User: The target is the phage tail tape measure protein from Clostridioides difficile.

Target sequence: MIVSGGTFKTLNVPLSEANALLGILANRGLKGSEAGNSLNSIMINLTSGAGQAGVAMKELGLSAFDSNGKFKGMANVLMELKEKTKDMTEEQRTMYLSMIGGKTQISTLQALLSGVGEEIGRAS

Starting minibinder: SSDERRYALYLSPMIVVLAQVKEYGDDEDKKEFNEIAALLEAGDFDGFAKKFKKFKKKMKKKVEAAQ

All structures and outcomes here are computed predictions, not measurements.

Is binding to the target lower or higher after the binder edits I15Q+K30R?

Advisor: Neither; predicted binding is essentially the same. Binder Ile15 lies in helix 1 and Lys30 in helix 2, but neither version can be placed reliably on the target, so there are no contacts to compare. The starting sequence remains the working design.

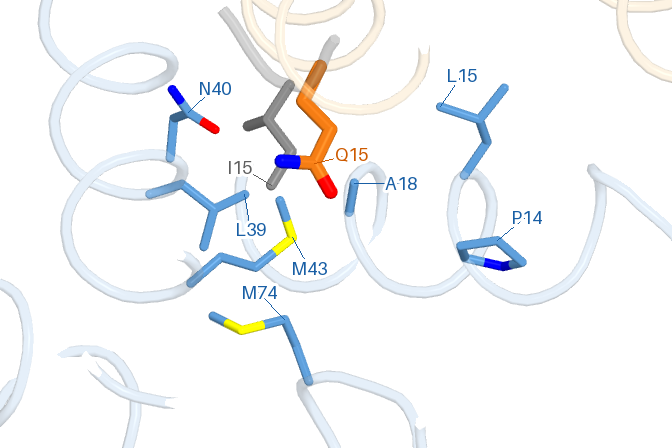
I15Q near target Ala18, Leu39 and Met43, with the old side chain gray, the new one orange and target residues blue. Here and below, any dashes link polar atoms that lie close in one sampled model; only those that persist from model to model count as bonds in the text.

User: Is the I15M+V16P candidate predicted to be the better binder?

Advisor: Yes, predicted far better, and it becomes the working design. Helix 1 now has a defined placement: binder Met15 sits against target Ala18, Leu39, Met43 and Met74, a hydrophobic patch, while binder Pro16 meets target Gly36, Asn37 and Asn40. Proline's compact ring may suit the shallow surface over a glycine, though this pair does not separate the two edits.

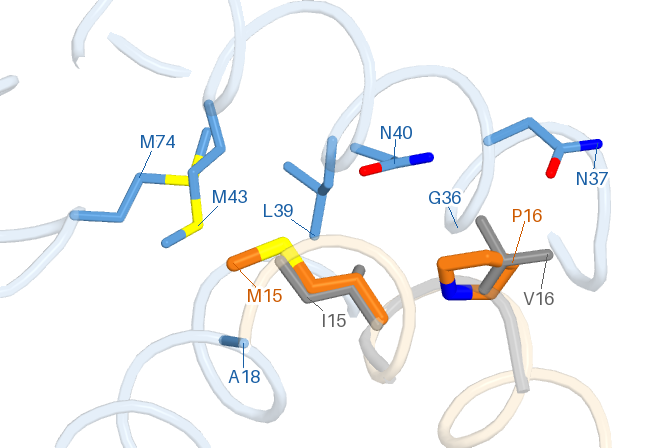
I15M+V16P with target Ala18, Gly36, Asn37, Leu39, Asn40, Met43 and Met74.

User: How does Y7I+M15F affect recognition of the target?

Advisor: Predicted recognition suffers greatly, so both edits are dropped. In helix 1, binder Tyr7 hydrogen-bonds to target Asn12 and touches Pro14 and Phe71, whereas isoleucine reaches only target Leu11. Binder Phe15 keeps the methionine's partners, but the binder shifts and its Leu18 leaves target Phe8. The lost tyrosine or the bulkier ring at 15 could be responsible.

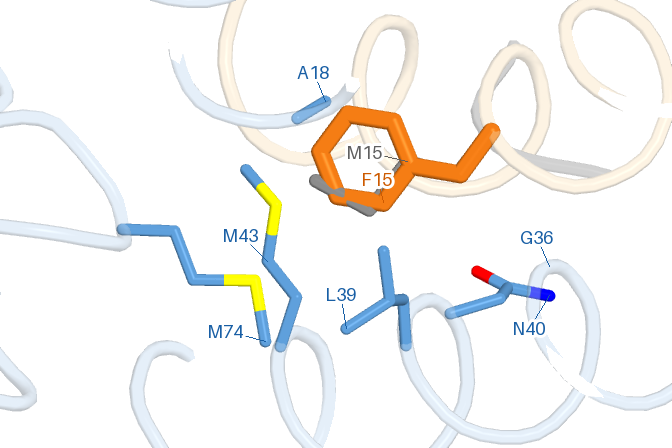
M15F among target Ala18, Gly36, Leu39, Met43 and Met74.

User: Is binding lower or higher after S1T+V21S?

Advisor: Much lower, in the prediction, and the working design stands. The binder's terminal Ser1 only grazes target Gly69, while its Val21, in helix 1, rests on target Phe8. The candidate has no dependable placement, perhaps because serine is a poor partner for that aromatic ring.

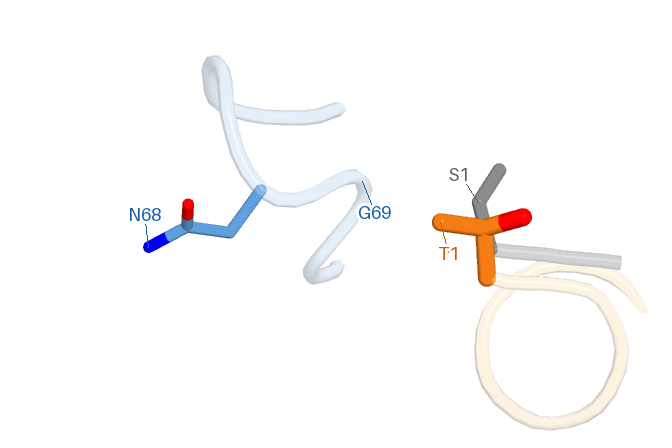
S1T beside target Asn68 and Gly69.

User: Is L11W+E23W predicted to bind better?

Advisor: No, predicted far worse, and it is set aside. Binder Leu11, midway along helix 1, contacts target Pro14, Leu15, Met43 and Phe71. Tryptophan loses Phe71, and binder Ser12 loses its hydrogen bond to the target Asn40 backbone, suggesting that the large ring fits poorly. Binder Trp23 lies against target Lys31 and Gly32, where glutamate only brushes Gly32, but this does not rescue the pair.

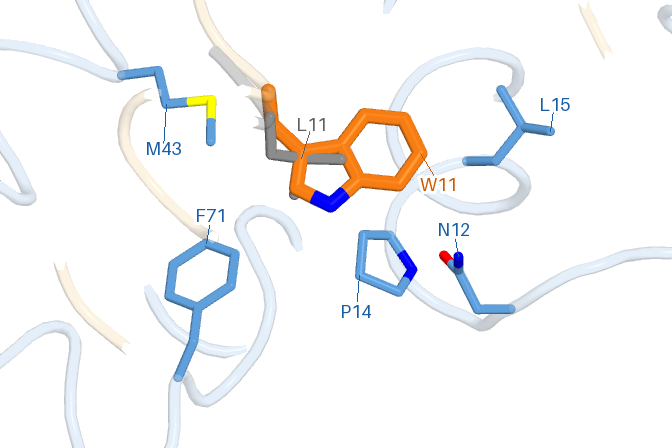
L11W with target Pro14, Leu15, Met43 and Phe71.

User: What does P16A+A37L do to recognition?

Advisor: Recognition is predicted to suffer badly, so neither edit stays. Binder Pro16 covers target Gly36, Asn37 and Asn40, and binder Ala37, in helix 2, skims target Asn12 and Leu15. After the edits, no trustworthy complex emerges. Alanine may fail to replace the proline ring, or leucine may crowd its surroundings.

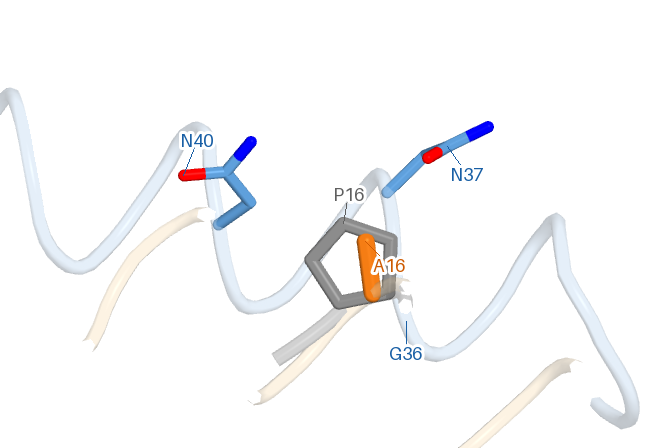
P16A against target Gly36, Asn37 and Asn40.

User: Does binding fall or rise with S12T+E41Q?

Advisor: Predicted binding falls sharply, and the working design is unchanged. In helix 1, binder Ser12 hydrogen-bonds to the side chain and backbone of target Asn40; in helix 2, binder Glu41 hydrogen-bonds to target Asn12. Both replacements can form such bonds, yet the binder's placement becomes uncertain. Threonine's branching or the lost charge might explain it.

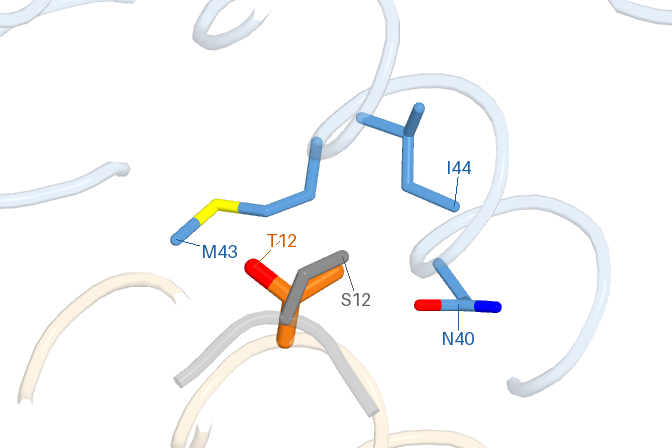
S12T near target Asn40, Met43 and Ile44.

User: Is A8L+P13K expected to be the better binder?

Advisor: No, predicted worse, and it is not kept. In helix 1, binder Ala8 touches target Phe65 and Phe71, and leucine adds target Met43 and Thr47. However, binder Glu4 and Arg5 both lose target Phe65, as though the extra bulk lifts them away. Binder Lys13 lacks proline's faint contact with target Asn40.

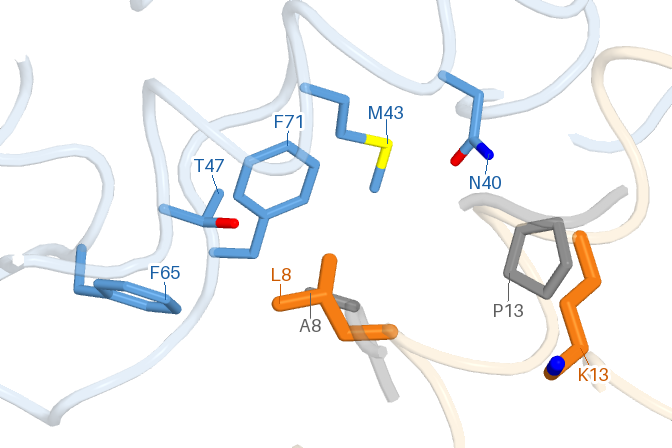
A8L+P13K with target Asn40, Met43, Thr47, Phe65 and Phe71.

User: How does recognition respond to E4I+L11Y?

Advisor: It suffers severely in the prediction, so the pair is discarded. Binder Glu4, early in helix 1, lies along target Phe65, Gly69 and Lys70 and hydrogen-bonds to the Phe71 backbone. An isoleucine side chain cannot hydrogen-bond, and tyrosine brings bulk and a hydroxyl to binder Leu11's hydrophobic site. Either could explain why the candidate has no clear placement.

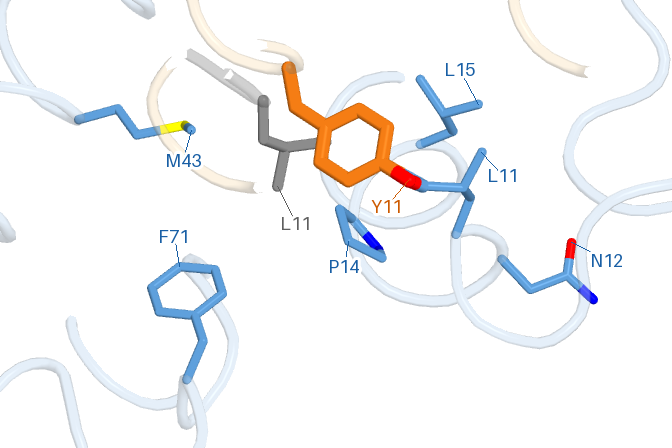
L11Y among target Pro14, Leu15, Met43 and Phe71.

User: Is binding lower or higher after P13N+K30E?

Advisor: Higher, as predicted, and this becomes the working design. Binder Asn13 lightly touches target Asn40, as proline does, and also Ile44. Binder Glu30 has no stable contact, whereas Lys30 rests on target Phe8, and some contacts elsewhere disappear. The contacts do not explain the gain, though removing a proline here might steady helix 1.

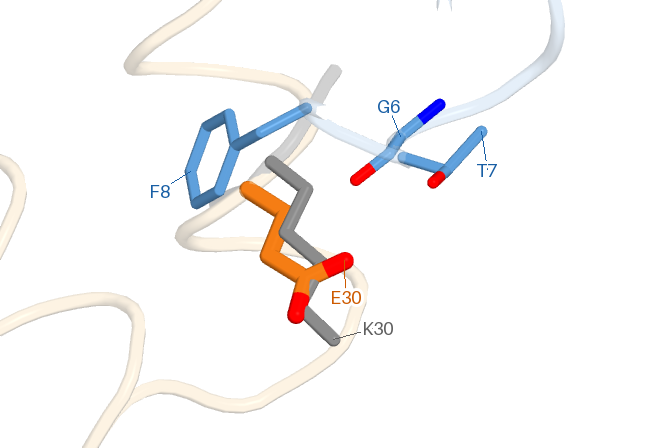
K30E beside target Gly6, Thr7 and Phe8.

User: Is the M15I+E23Q candidate predicted to bind better?

Advisor: Yes, predicted better, and both edits join the working design. Binder Met15 contacts target Ala18, Leu39 and Met43; isoleucine trades Met43 for target Leu22, Gly36 and Met74. Binder Leu11 also gains target Pro14 and Met74. Binder Gln23, like glutamate, only skims target Gly32 and Ser33, so improved hydrophobic packing is a plausible but unproven cause.

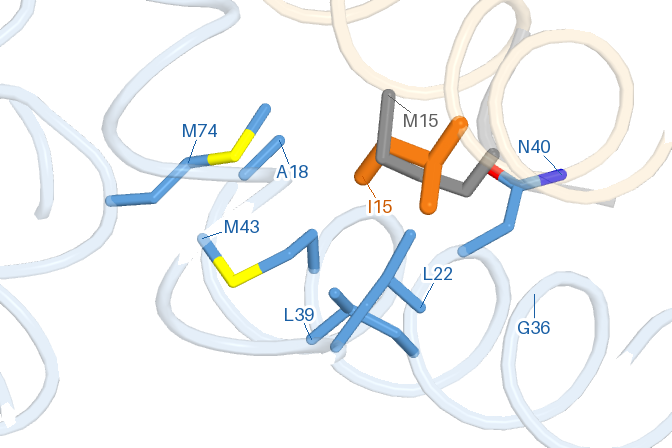
M15I with target Ala18, Leu22, Gly36, Leu39, Met43 and Met74.

User: What is the effect of A8L+E41I on recognition?

Advisor: Predicted recognition suffers greatly, and the working design holds. Binder Ala8 nestles against target Thr47, Phe65 and Phe71, while binder Glu41 is only marginally in touch with target Asn12 and Pro14. The candidate cannot be positioned with confidence, which again suggests limited room at binder position 8.

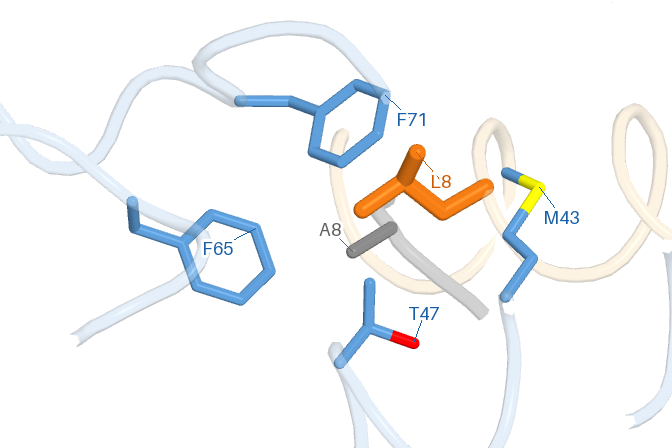
A8L near target Met43, Thr47, Phe65 and Phe71.

User: Is binding lower or higher with A8M+G25Q?

Advisor: It is computed to be far lower, so neither edit is kept. The complex becomes ill-defined, and even flexible methionine may be too large for binder Ala8's site. Binder Gly25 hardly meets target Ser4, but replacing a loop glycine could also strain the turn between the helices.

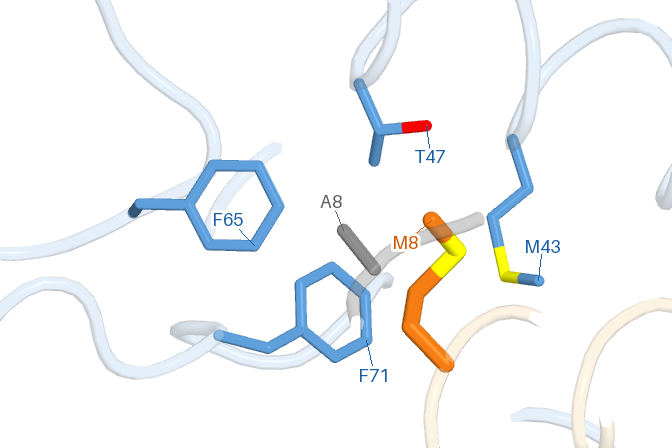
A8M near target Met43, Thr47, Phe65 and Phe71.

User: Is Q20E+D26G predicted to be the better binder?

Advisor: No, predicted comparable, and the working design stays. Binder position 20, in helix 1, grazes target Ser33 with either side chain, and glycine removes the faint contact of binder loop residue Asp26 with target Ser4. Both sites seem peripheral. A new salt bridge from binder Glu4 to target Lys70 brings no evident net benefit.

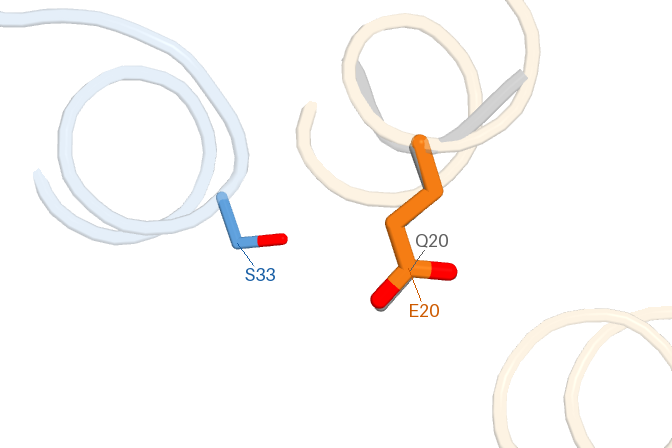
Q20E beside target Ser33.

User: How does R5Y+Y24S change recognition?

Advisor: Modelled recognition suffers heavily, and these helix 1 edits are dropped. Tyrosine keeps binder Arg5's contact with target Phe65 but loses its hydrogen bond to the target Thr47 backbone. Serine gives up binder Tyr24's slight touch on target Ser4. The binder shifts, its Leu11 and Met14 leaving target Leu15, so the arginine may help align the helix.

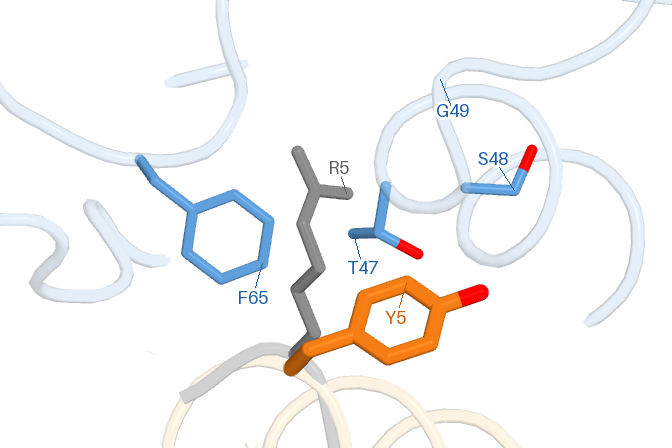
R5Y with target Thr47, Ser48, Gly49 and Phe65.

User: Does E4A+L18F lower or raise binding?

Advisor: It lowers predicted binding greatly and is not carried forward. Of binder Glu4's contacts, alanine keeps only target Phe65, losing the backbone hydrogen bond. Further along helix 1, binder Leu18 fits among target Phe8, Leu11, Ala18, Asn19 and Leu22, and phenylalanine loses Ala18. Both changes may contribute.

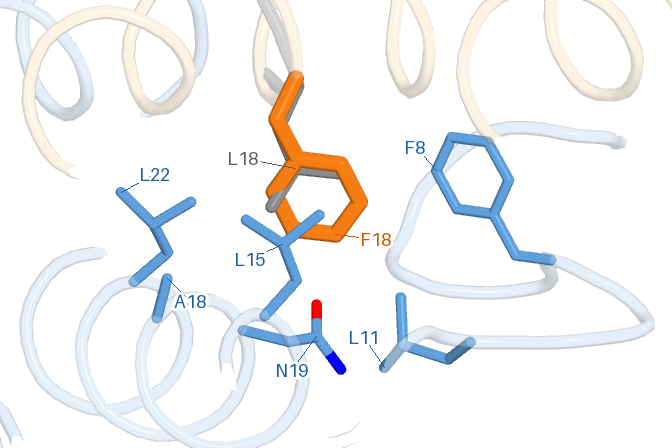
L18F among target Phe8, Leu11, Ala18, Asn19 and Leu22.

User: Is L11Y+Q23Y predicted to bind better?

Advisor: No, predicted far worse, leaving the working design in place. Compared with leucine, binder Tyr11 loses target Pro14, Phe71 and Met74, gaining Met43 and a hydrogen bond to the Ala18 backbone. Binder Tyr23 settles on target Lys31 and Gly32. The binder moves, and its Ile15 loses target Leu22 and Met74. Like the other aromatic replacements at 11, this hints at a site shaped for leucine.

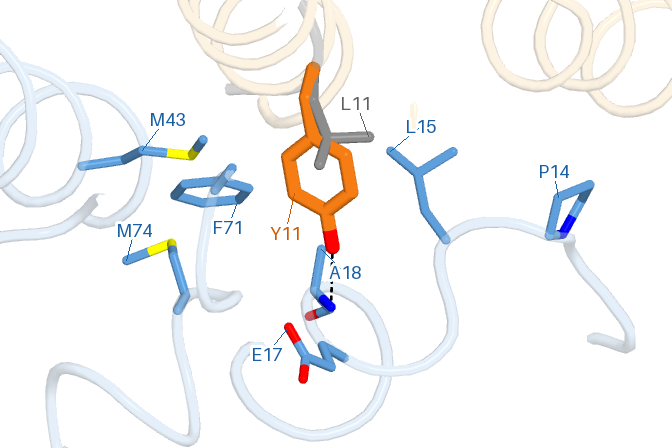
L11Y with target Pro14, Leu15, Ala18, Met43, Phe71 and Met74.

User: What happens to recognition with F33Y+E41S?

Advisor: Predicted recognition suffers, so these helix 2 edits are left out. Binder Phe33 contacts target Phe8 and Leu15, but tyrosine keeps only Leu15, possibly because its hydroxyl suits this nonpolar spot poorly. Binder Ser41 still brushes target Asn12 but no longer Pro14.

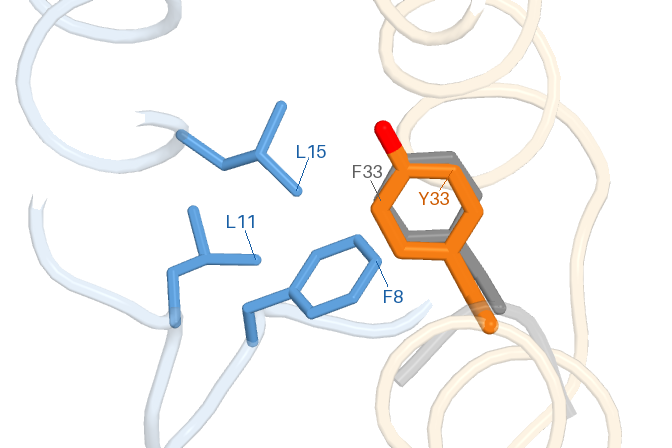
F33Y near target Phe8, Leu11 and Leu15.

User: Is binding lower or higher after K22L+F33S?

Advisor: Far lower, by prediction, and neither edit stays. In helix 1, binder Lys22 lies on target Phe8 and hydrogen-bonds to target Asn19; leucine merely touches Asn19. Binder Ser33 scarcely reaches target Leu15. Binder Leu18 and Val21 also lose target Phe8, so the cluster around that ring appears to come apart.

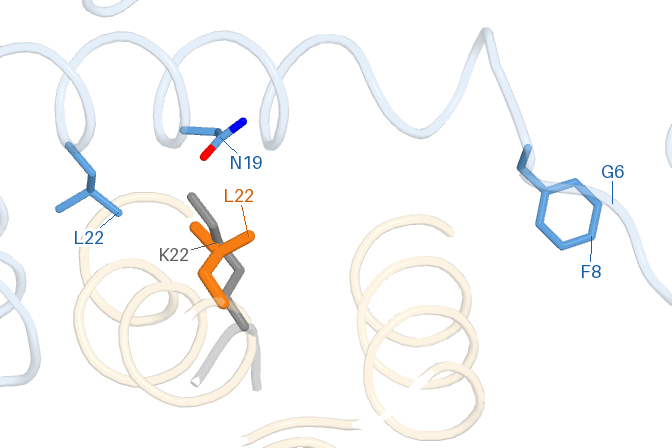
K22L with target Gly6, Phe8, Asn19 and Leu22.

User: Which design is best overall?

Advisor: The working design reached with M15I+E23Q, which has a confidently modelled interface and is predicted to bind far better than the start. Its net edits are P13N+V16P+E23Q+K30E, since position 15 returns to isoleucine.

Final sequence: SSDERRYALYLSNMIPVLAQVKQYGDDEDEKEFNEIAALLEAGDFDGFAKKFKKFKKKMKKKVEAAQ

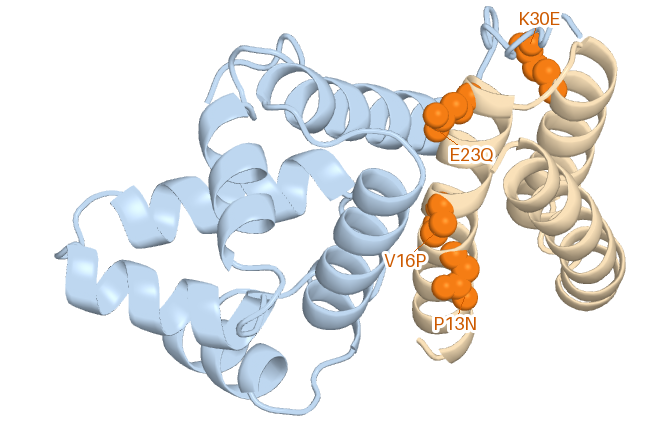
The final complex, with the target pale blue, the binder pale orange and side chains that differ from the start as orange spheres.

User: What does this target want from a binder?

Advisor: The predictions favor a closely fitted, largely aliphatic face on helix 1. On the binder, that means a small Ala8 against target Phe65 and Phe71, Leu11 against target Pro14 and Leu15, Ile15 against target Ala18, Leu39 and Met74, and a compact Pro16 over target Gly36.

They also favor surrounding target Phe8 with binder Leu18, Val21, Lys22 and Phe33. Polar residues add hydrogen bonds at the edges: binder Glu4 and Arg5 to the target backbone at Phe71 and Thr47, binder Lys22 to target Asn19 and, in the final complex, binder Glu30 to the backbone of target Thr7 and Phe8 and binder Asn34 to that of target Thr10.

Because the edits come in pairs, single-position preferences remain inferences. Still, the predictions argue against larger side chains at binder position 8, aromatics at 11, 15 or 18, replacing Pro16, removing the hydrogen bonds at 4, 5 or 22, and uncovering target Phe8.